Side-chain changes in a minibinder against an Actinomyces metallo-endopeptidase

Target, an ImmA/IrrE family metallo-endopeptidase or a domain of it: MRPTMDALLDNAAEQGILVHWVTRMPAGLRGAYHLATRMILLREGMPDRLAVPTLMHELEHARRGDDGHQGGAVEAHINRAVACRLVTPESYRRAEVAVGPHPGALAVELDVARWVVAAYQDMLRVR

Starting binder, 66 residues: MDAEEFERVFKELKPEIFDFIEEHGKAGLAEYKRRLKKEHPDMSEEQRARVLDFVLAVQSLYEEAQ

A model of the two together, with the target as the first chain:
């Protein structure tokens, strides 16, 4: 079962992590985690299918204790972990049969952000 | 300041803080602290610390984006 925004926000609060919704972010970022203050900043206006995986991604930085910019390998690892929580092997197979392998069509069928599908497919290739 | 009023004020300050940090760069935290004391003297030290932690997080975010 997929986590809801409410469940994720409760999880953050239980860990003492403050979540702030902001109208803008530099560089087009959707979210960020700041270790020193244990804050997550999230861009306002995202639908839940985008906000949920964004918050999951930032909570993973928090769990890891990441301080500042991480390299592409770390970001990709986190994205794959998020994707595996949102997409099951069974749901992926059914969606691929129904609409084919292209990430955009799969994202609609699976009701997830496109980057989540891309990360799931990346996980399948690098296993 | 009472808790409900503080939360309303803080919400209004958030977008202004982004503009402030863009303008003041590395000096922004110290300057914003002075601004808060002058413009919102009824904030408690705890309330002020919460706002300044947000200012620090925003400043760090802009430094990383460069």
């Amino acid at each position: 079962m997929r986590p809801t925004m409410d469940a994720l926000l409760d999880n953050a609060a239980e860990q003492g992590i403050l979540v702030h919704w902001v109208t803008r972010m530099p560089a087009g970022l959707r979210g960020a985690y700041h270790l020193a203050t244990r804050m997550i900043l999230l861009r306002e206006g995202m639908p839940d299918r985008l906000a949920v995986p964004t918050l999951m991604h930032e909570l993973e930085h928090a769990r890891r204790g990441d301080d500042g910019h991480q390299g592409g390998a770390v970001e990709a690892h986190i994205n794959r972990a998020v994707a595996c929580r949102l997409v099951t092997p069974e749901s992926y197979r059914r969606a691929e049969v129904a609409v084919g392998p292209h990430p955009g069509a799969l994202a609609v069928e699976l009701d997830v952000a496109r980057w989540v599908v891309a990360a799931y497919q990346d996980m399948l290739r690098v296993r | 300041m009472d808790a409900e009023e503080f939360e309303r004020v803080f919400k209004e300050l958030k977008p202004e803080i982004f503009d402030f940090i863009e303008e003041h760069g590395k000096a922004g935290l110290a300057e914003y602290k002075r601004r808060l004391k002058k413009e919102h003297p009824d904030m408690s030290e705890e309330q002020r610390a919460r706002v300044l932690d947000f200012v620090l997080a925003v400043q760090s975010l802009y430094e990383e984006a460069q």

The site centred on target strands carrying Leu18, His20, Val22, Ala32, His34, Met39 and Leu41, bordered by helical Thr37 and loops containing Arg24, Pro26 and Gly68. Binder helix 1 met target His20 through Phe10 and Lys14, and target Arg24 through Phe18, Asp19 and Glu22. Binder helix 3 covered the strands, with Phe54 against target His20, Val22, Met39 and Leu41.

All structures and binding outcomes here came from computational prediction, not measurement. Each candidate was made from, and compared with, the current lead, initially the starting binder. Changed residues always belong to the binder.

1. Glu22→Leu, Asp53→Asn, Phe54→His and Ala57→Val gave a large predicted loss. No reliable binding arrangement emerged. Leucine could not reproduce the salt bridge from Glu22 to target Arg24, and histidine put a polar ring where Phe54 had covered a mostly hydrophobic patch. Either might have contributed.

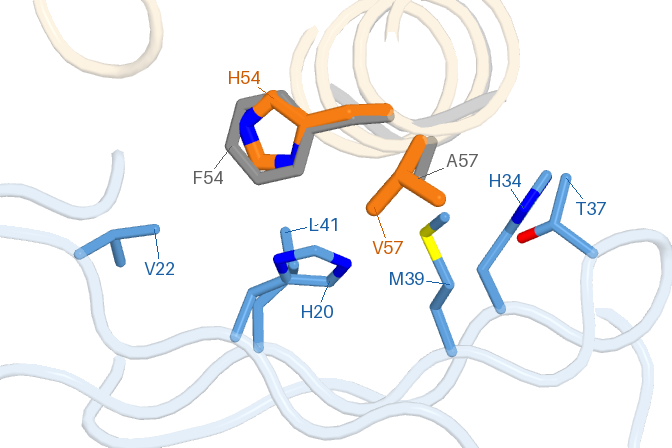
Phe54→His and Ala57→Val overlaid on the lead's pose near target His20, His34, Met39 and Leu41, with old side chains gray, new ones orange and target residues blue. In every panel, a dashed line is a polar contact in that particular model; the text counts only contacts that most of the models share.

2. With Asp53→Asn, Phe54→Val, Val55→Ala and Ala57→Val, the candidate was a much poorer predicted binder. Val54 still reached target His20 and Met39, but not Val22 or Leu41. Val57 extended from target His34 to Thr37, Met39 and Leu41, while binder Ser60 lost its packing against that histidine. The wider reach at 57 may have been insufficient to replace the aromatic ring.

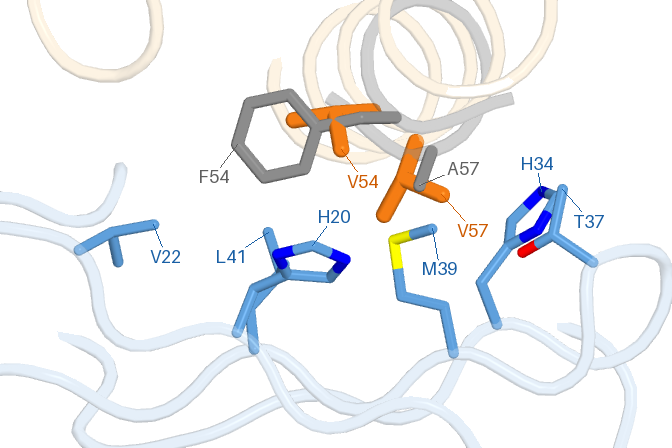
Ala57→Val and Phe54→Val among target His20, Val22, His34, Met39 and Leu41.

3. Phe10→Ile, Ala57→Gly and Leu61→His were together predicted to be very harmful. The complex could not be modelled with confidence. Previously, Phe10 had rested on target His20, Ala57 on target His34, and Leu61 on target Met25 and Pro26. Glycine tends to destabilize helices, and histidine was plausibly too polar for leucine's nonpolar neighbours.

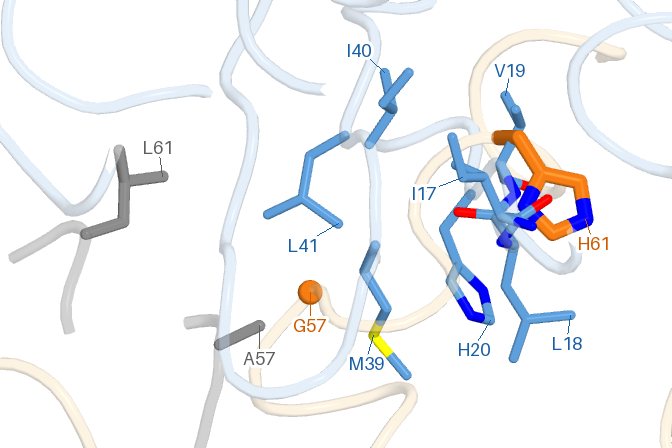
Leu61→His and Ala57→Gly overlaid on the lead's pose, with target Leu18, His20, Met39 and Leu41.

4. The combination of Lys14→Ala, Asp53→Asn, Phe54→Val and Ser60→Leu badly underperformed in silico. Its placement was uncertain. Lys14 and Ser60 had hydrogen-bonded to target His20 and His34, respectively, and neither replacement side chain could do so. Shrinking Phe54 probably compounded the problem.

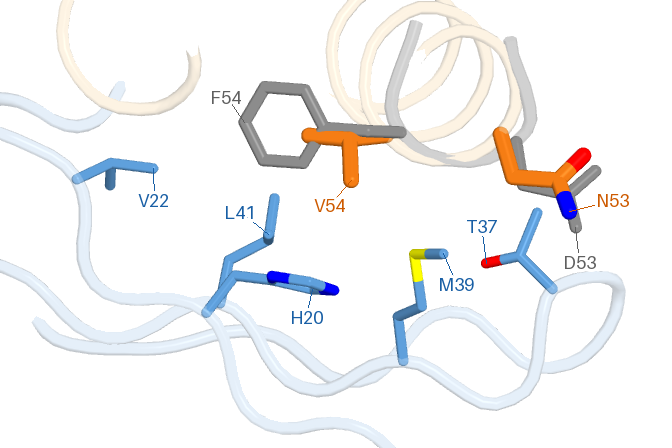
Phe54→Val and Asp53→Asn near target His20, Val22, Thr37, Met39 and Leu41.

5. Phe18→His, Asp19→Asn and Glu22→Ser produced a steep predicted loss. His18 and Ser22 hydrogen-bonded to target Arg24, but Asn19 only grazed it and both salt bridges disappeared. Position 18 also lost contact with target Val22. Neutral polar groups appeared to be poor substitutes for an aromatic ring and acids around the positively charged arginine.

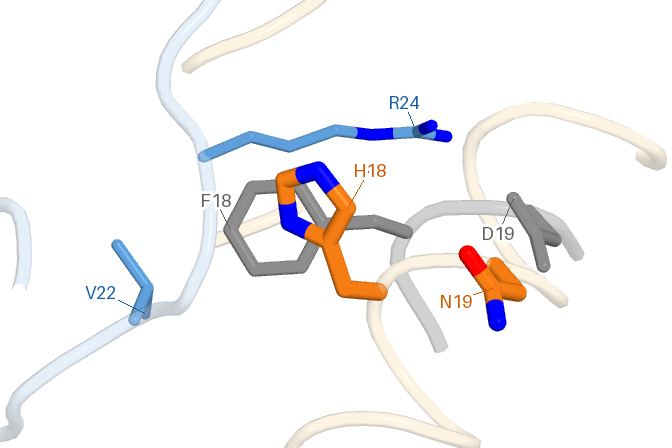
Phe18→His and Asp19→Asn beside target Val22 and Arg24.

6. Phe10→Trp, Glu22→Asp and Asp53→Glu made a far poorer predicted binder. Trp10 still lay against target His20, and Asp22 kept the salt bridge to target Arg24. Glu53 traded packing on target Thr37 for glancing contacts with Leu18, Thr37 and Met39. These modest differences did not readily explain so large a loss.

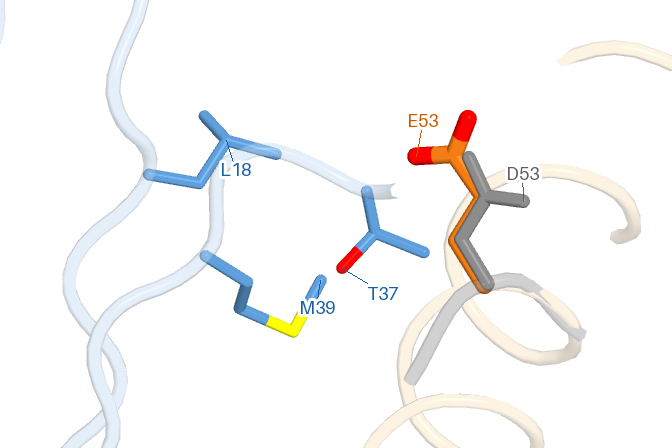
Asp53→Glu near target Leu18, Thr37 and Met39.

7. A predicted loss followed Lys14→Asp, Phe18→Ala, Val58→Ser and Ser60→Pro. Asp14 left target His20 to hydrogen-bond with target Thr23, and Ala18 retained target Arg24 but lost Val22. Pro60, prone to distorting a helix, gave up the hydrogen bond to target His34. Binder Glu64 and Ala65 also lost their loop contacts. A new salt bridge from binder Lys11 to target Glu44 may have offered partial compensation.

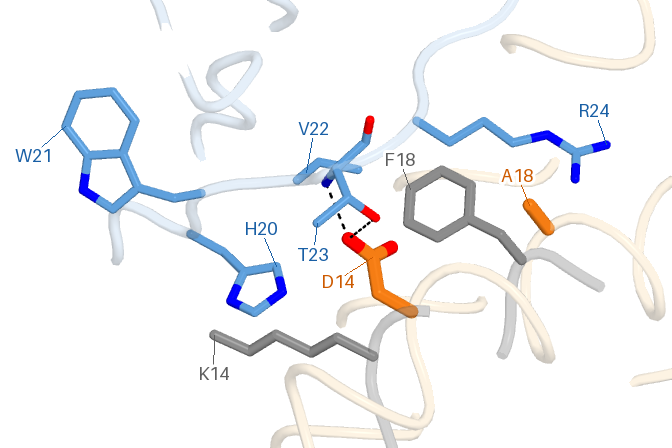
Lys14→Asp and Phe18→Ala along target His20, Val22, Thr23 and Arg24.

8. The candidate carrying Tyr32→Val, Phe54→Val, Ala57→Val and Glu64→Ala strongly underperformed in silico. The valines at 54 and 57 made the same contacts as in candidate 2, but binder Leu56 and Ser60 both disengaged from target His34, and Ala64 no longer packed against target Gly68. Position 32 had no persistent target contact, so any effect there was presumably on the binder's fold.

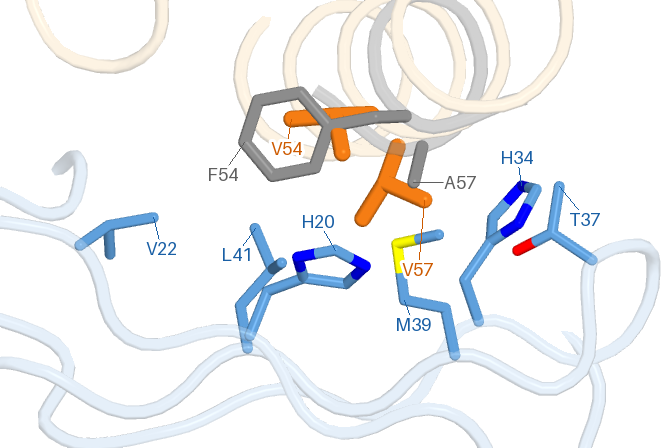
Ala57→Val and Phe54→Val with target His20, Val22, His34, Thr37, Met39 and Leu41.

9. Lys14→Glu, Phe54→Met and Leu61→Trp were predicted to be severely harmful as a set. No dependable pose was found. The changes reversed a charge beside target His20, replaced a flat ring with a flexible chain, and added bulk near target Met25 and Pro26. Their separate effects could not be resolved.

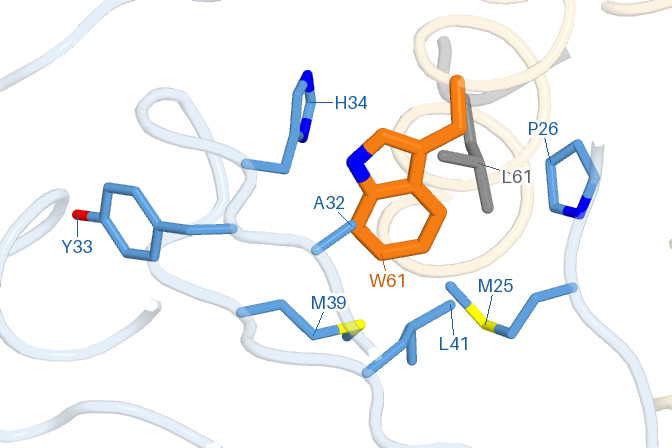
Leu61→Trp near target Met25, Pro26, Ala32, His34 and Leu41.

10. Phe18→Thr, Glu22→Arg and Arg50→Phe led to a major predicted loss. Arg22 placed a positive charge beside target Arg24, probably turning attraction into repulsion, and Thr18 only brushed the residues that Phe18 had covered. Phe50 gained packing against target Leu18 and His20, but binder Lys14 and Ser60 lost their hydrogen bonds to the target histidines.

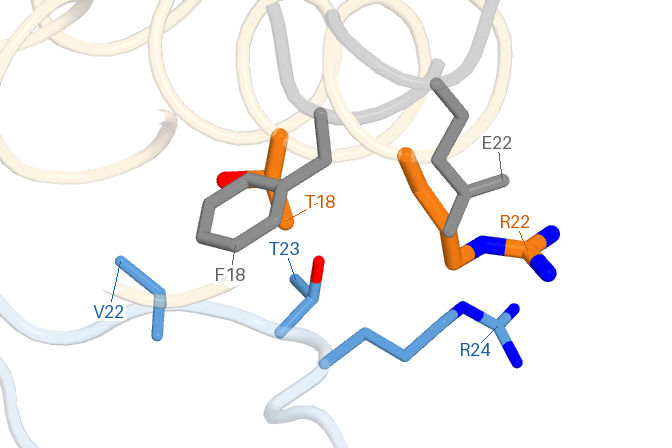
Phe18→Thr and Glu22→Arg beside target Val22, Thr23 and Arg24.

11. Arg50→Tyr, Ala57→Asp, Val58→Ala and Glu64→Gln yielded a much poorer predicted binder. Its position on the target remained unresolved. One possible cause was Asp57, which would bring a charge close to hydrophobic target Met39 and Leu41, where shedding water is costly. Arg50 and Val58 had made only marginal contacts.

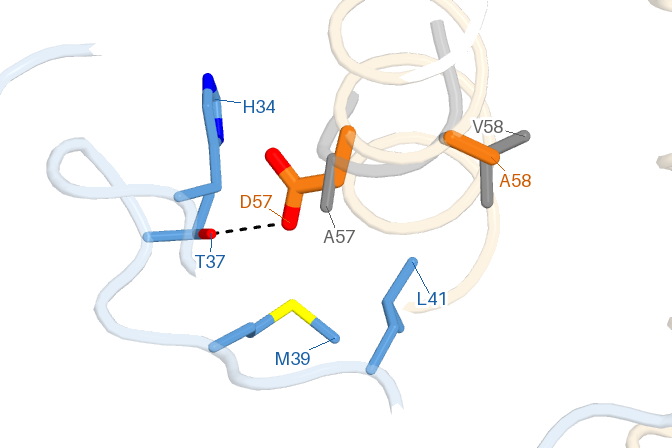
Ala57→Asp and Val58→Ala near target His34, Thr37, Met39 and Leu41.

12. Asp53→Ser, Leu56→Gln, Ala57→Leu and Tyr62→Gln together underperformed by a wide margin in silico. There was no trustworthy model of the complex. Glutamines replaced the more hydrophobic side chains that had rested on target His34 and Pro26, which may have weakened packing. Whether leucine suited position 57 remained open.

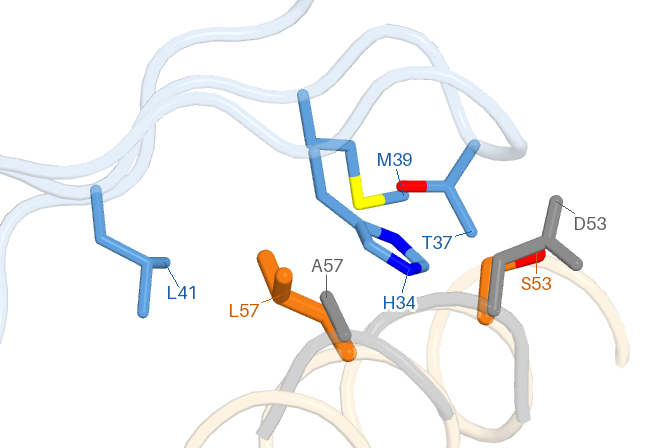
Ala57→Leu and Asp53→Ser near target His34, Thr37, Met39 and Leu41.

13. Ala3→Pro, Arg50→Glu, Asp53→Asn and Ser60→Asp gave a predicted gain. Asn53 preserved packing on target Thr37, Asp60 preserved the hydrogen bond to target His34, and binder Leu61 newly reached target Ala32. Glu50 lightly touched target Leu18, His20 and Met39, while Pro3 made no lasting target contact. Carboxylates may have suited the nearby histidines, although no single change could be credited. This candidate became the current lead, carrying all four changes forward.

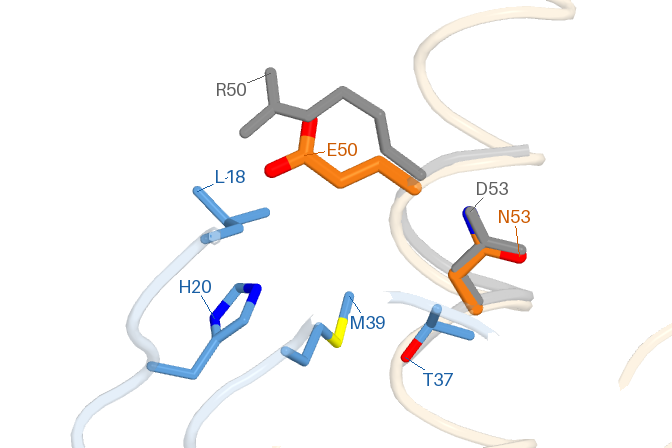
Asp53→Asn and Arg50→Glu beside target Leu18, His20, Thr37 and Met39.

14. Phe18→Gln, Asn53→Gln, Phe54→Ile and Leu61→Phe were predicted to be highly harmful in combination. Ile54, like valine before it, missed target Val22 and Leu41. Gln18 hydrogen-bonded to the backbone of target Arg24 but also lost Val22. Phe61 spread onto target Tyr33, His34 and Leu41, which apparently did not offset the loss of the other aromatic rings.

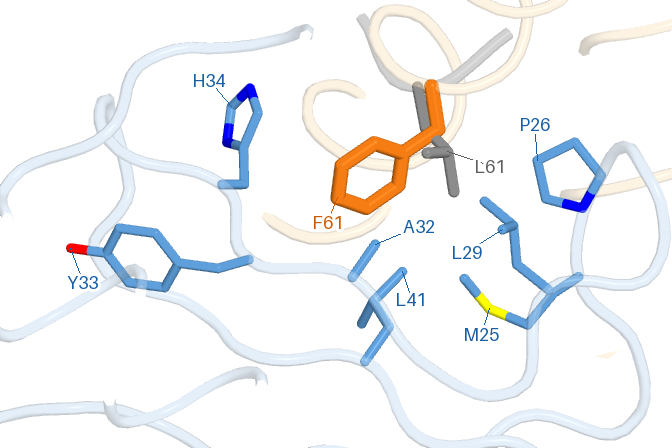
Leu61→Phe among target Pro26, Ala32, Tyr33, His34 and Leu41.

15. With Asp19→Lys, Asp60→Ala and Glu64→Lys came a large predicted loss. Lys19 forfeited the salt bridge to target Arg24, Ala60 the hydrogen bond to target His34, and Lys64 a hydrogen bond that the current lead made to the backbone of target His69. Much of the packing survived, suggesting that these polar interactions mattered collectively.

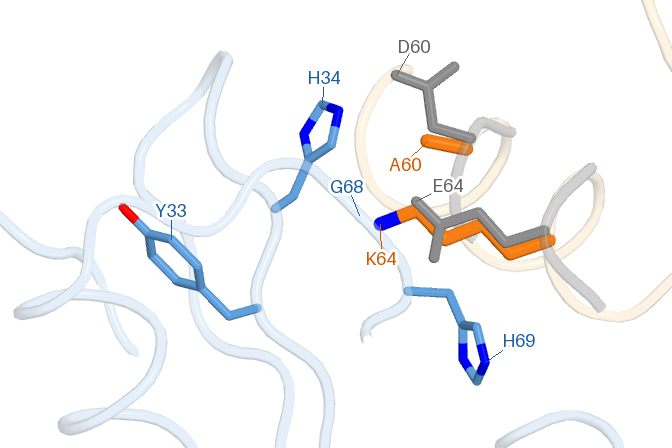
Glu64→Lys and Asp60→Ala near target Tyr33, His34, Gly68 and His69.

16. Lys37→Glu, Ala49→Lys and Ala57→Val made a better predicted binder. Val57 added target Thr37, Met39 and Leu41 to alanine's contact with His34, and binder Glu50 gained a hydrogen bond to target His20. Binder positions 37 and 49 had no sustained target contact, so fuller packing by valine was the likeliest explanation, though it was not isolated. Unlike candidates 1, 2 and 8, this one paired Val57 with Phe54. It became the current lead, with all three changes retained.

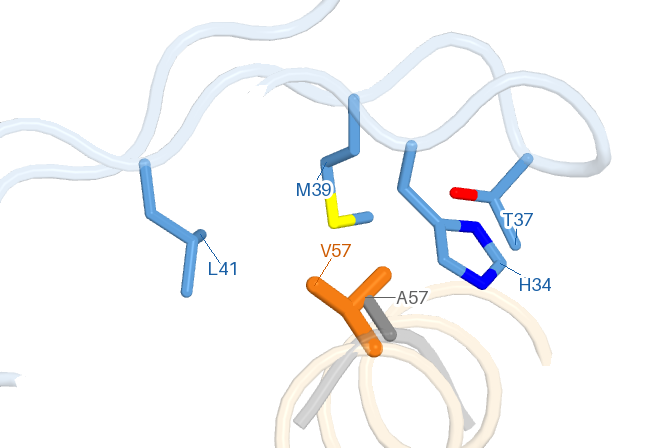
Ala57→Val against target His34, Thr37, Met39 and Leu41.

17. The candidate with Lys33→Ala, Ser44→Thr, Val57→Phe and Asp60→Ser underperformed in silico. Phe57 reached target Ala32, Tyr33 and Ile40 but left Thr37. Ser60 made only faint contact with target His34, without a hydrogen bond, and binder Leu61 lost target Ala32. Serine had formed that bond in the starting binder, so the bulky ring may have displaced its neighbours. Neither of the other changed positions touched the target consistently.

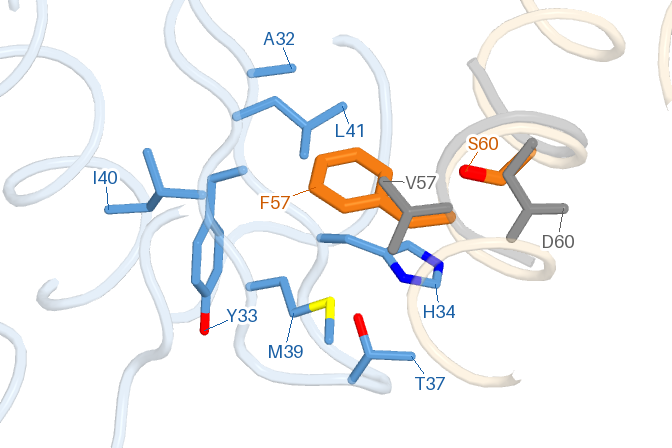
Val57→Phe and Asp60→Ser near target Ala32, His34, Met39 and Leu41.

18. Glu50→Met, Phe54→Leu, Leu56→Ser and Val57→Gln resulted in a far poorer predicted binder. Met50 lost hold of target Leu18 and His20, Leu54 retained only target Met39, and Ser56 scarcely reached target His34. Gln57 hydrogen-bonded to the backbone of target Met39, but this seemingly could not compensate for thinner packing across the strands.

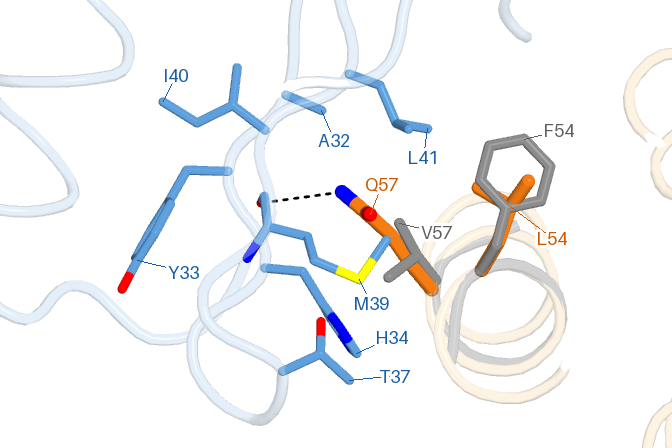
Val57→Gln and Phe54→Leu near target His34, Thr37, Met39 and Leu41.

19. Phe10→Tyr, Lys14→Ala, Glu22→Leu and Leu56→Ala brought a heavy predicted loss. The binder could not be placed reliably. Ala14 could not supply lysine's hydrogen bonds to target His20 and the Trp21 backbone, Leu22 could not form a salt bridge with target Arg24, and Ala56 offered less surface to target His34. Several anchors were probably weakened at once.

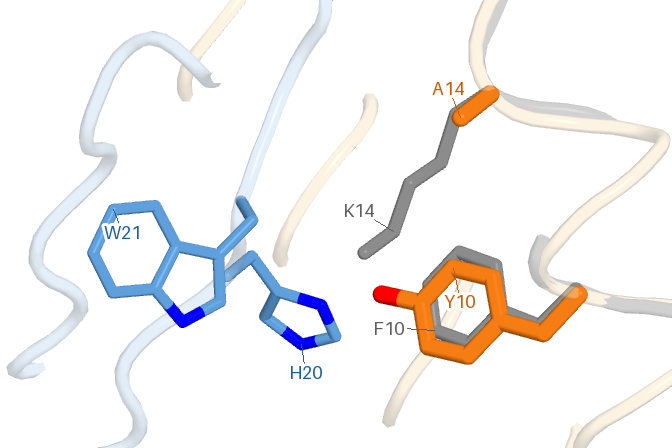
Lys14→Ala and Phe10→Tyr overlaid on the lead's pose beside target His20 and Trp21.

Candidate 16 was the best design overall, a far better predicted binder than the start, with a confidently modelled interface. It combined Ala3→Pro, Lys37→Glu, Ala49→Lys, Arg50→Glu, Asp53→Asn, Ala57→Val and Ser60→Asp.

Its sequence: MDPEEFERVFKELKPEIFDFIEEHGKAGLAEYKRRLEKEHPDMSEEQRKEVLNFVLVVQDLYEEAQ

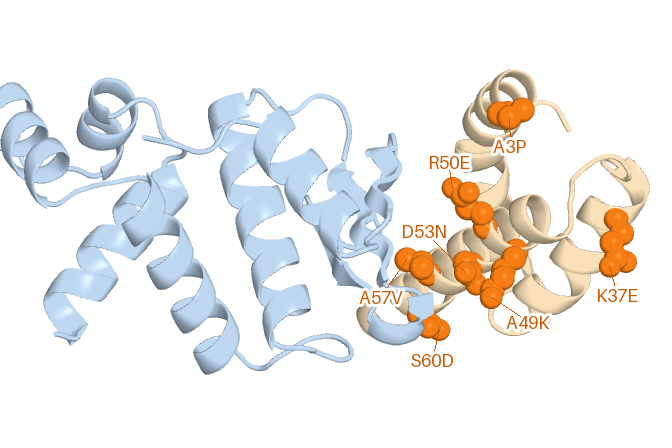
The whole final complex, with the target pale blue, the binder pale orange and side chains differing from the start as orange spheres.

Because changes always came in groups, the preferences at individual positions remained inferences. The predictions favored a hydrophobic centre on binder helix 3: phenylalanine at 54 spanning target His20, Val22, Met39 and Leu41, with a compact valine at 57 alongside. Leu56, Leu61 and Tyr62 extended this packing to target His34, Ala32 and Pro26, and Asn53 rested on target Thr37.

Around that centre, the predictions favored polar partners for the target histidines: Lys14 and Glu50 for His20, with binder Phe10 packed nearby, and Asp60 for His34. Target Arg24 was best served by binder Phe18 and the acidic Asp19 and Glu22, while binder Glu64 met the target's Gly68 loop.

The features to avoid, judging from the predicted losses, were replacement of Phe54, neutral or positive substitutes for the acids facing target Arg24, and removal of hydrogen bonds to the target histidines. Glycine, polar or bulky residues at 57 and proline at 60 also appeared only in poorer predicted binders. New contacts accompanied predicted gains only when the established anchors stayed in place.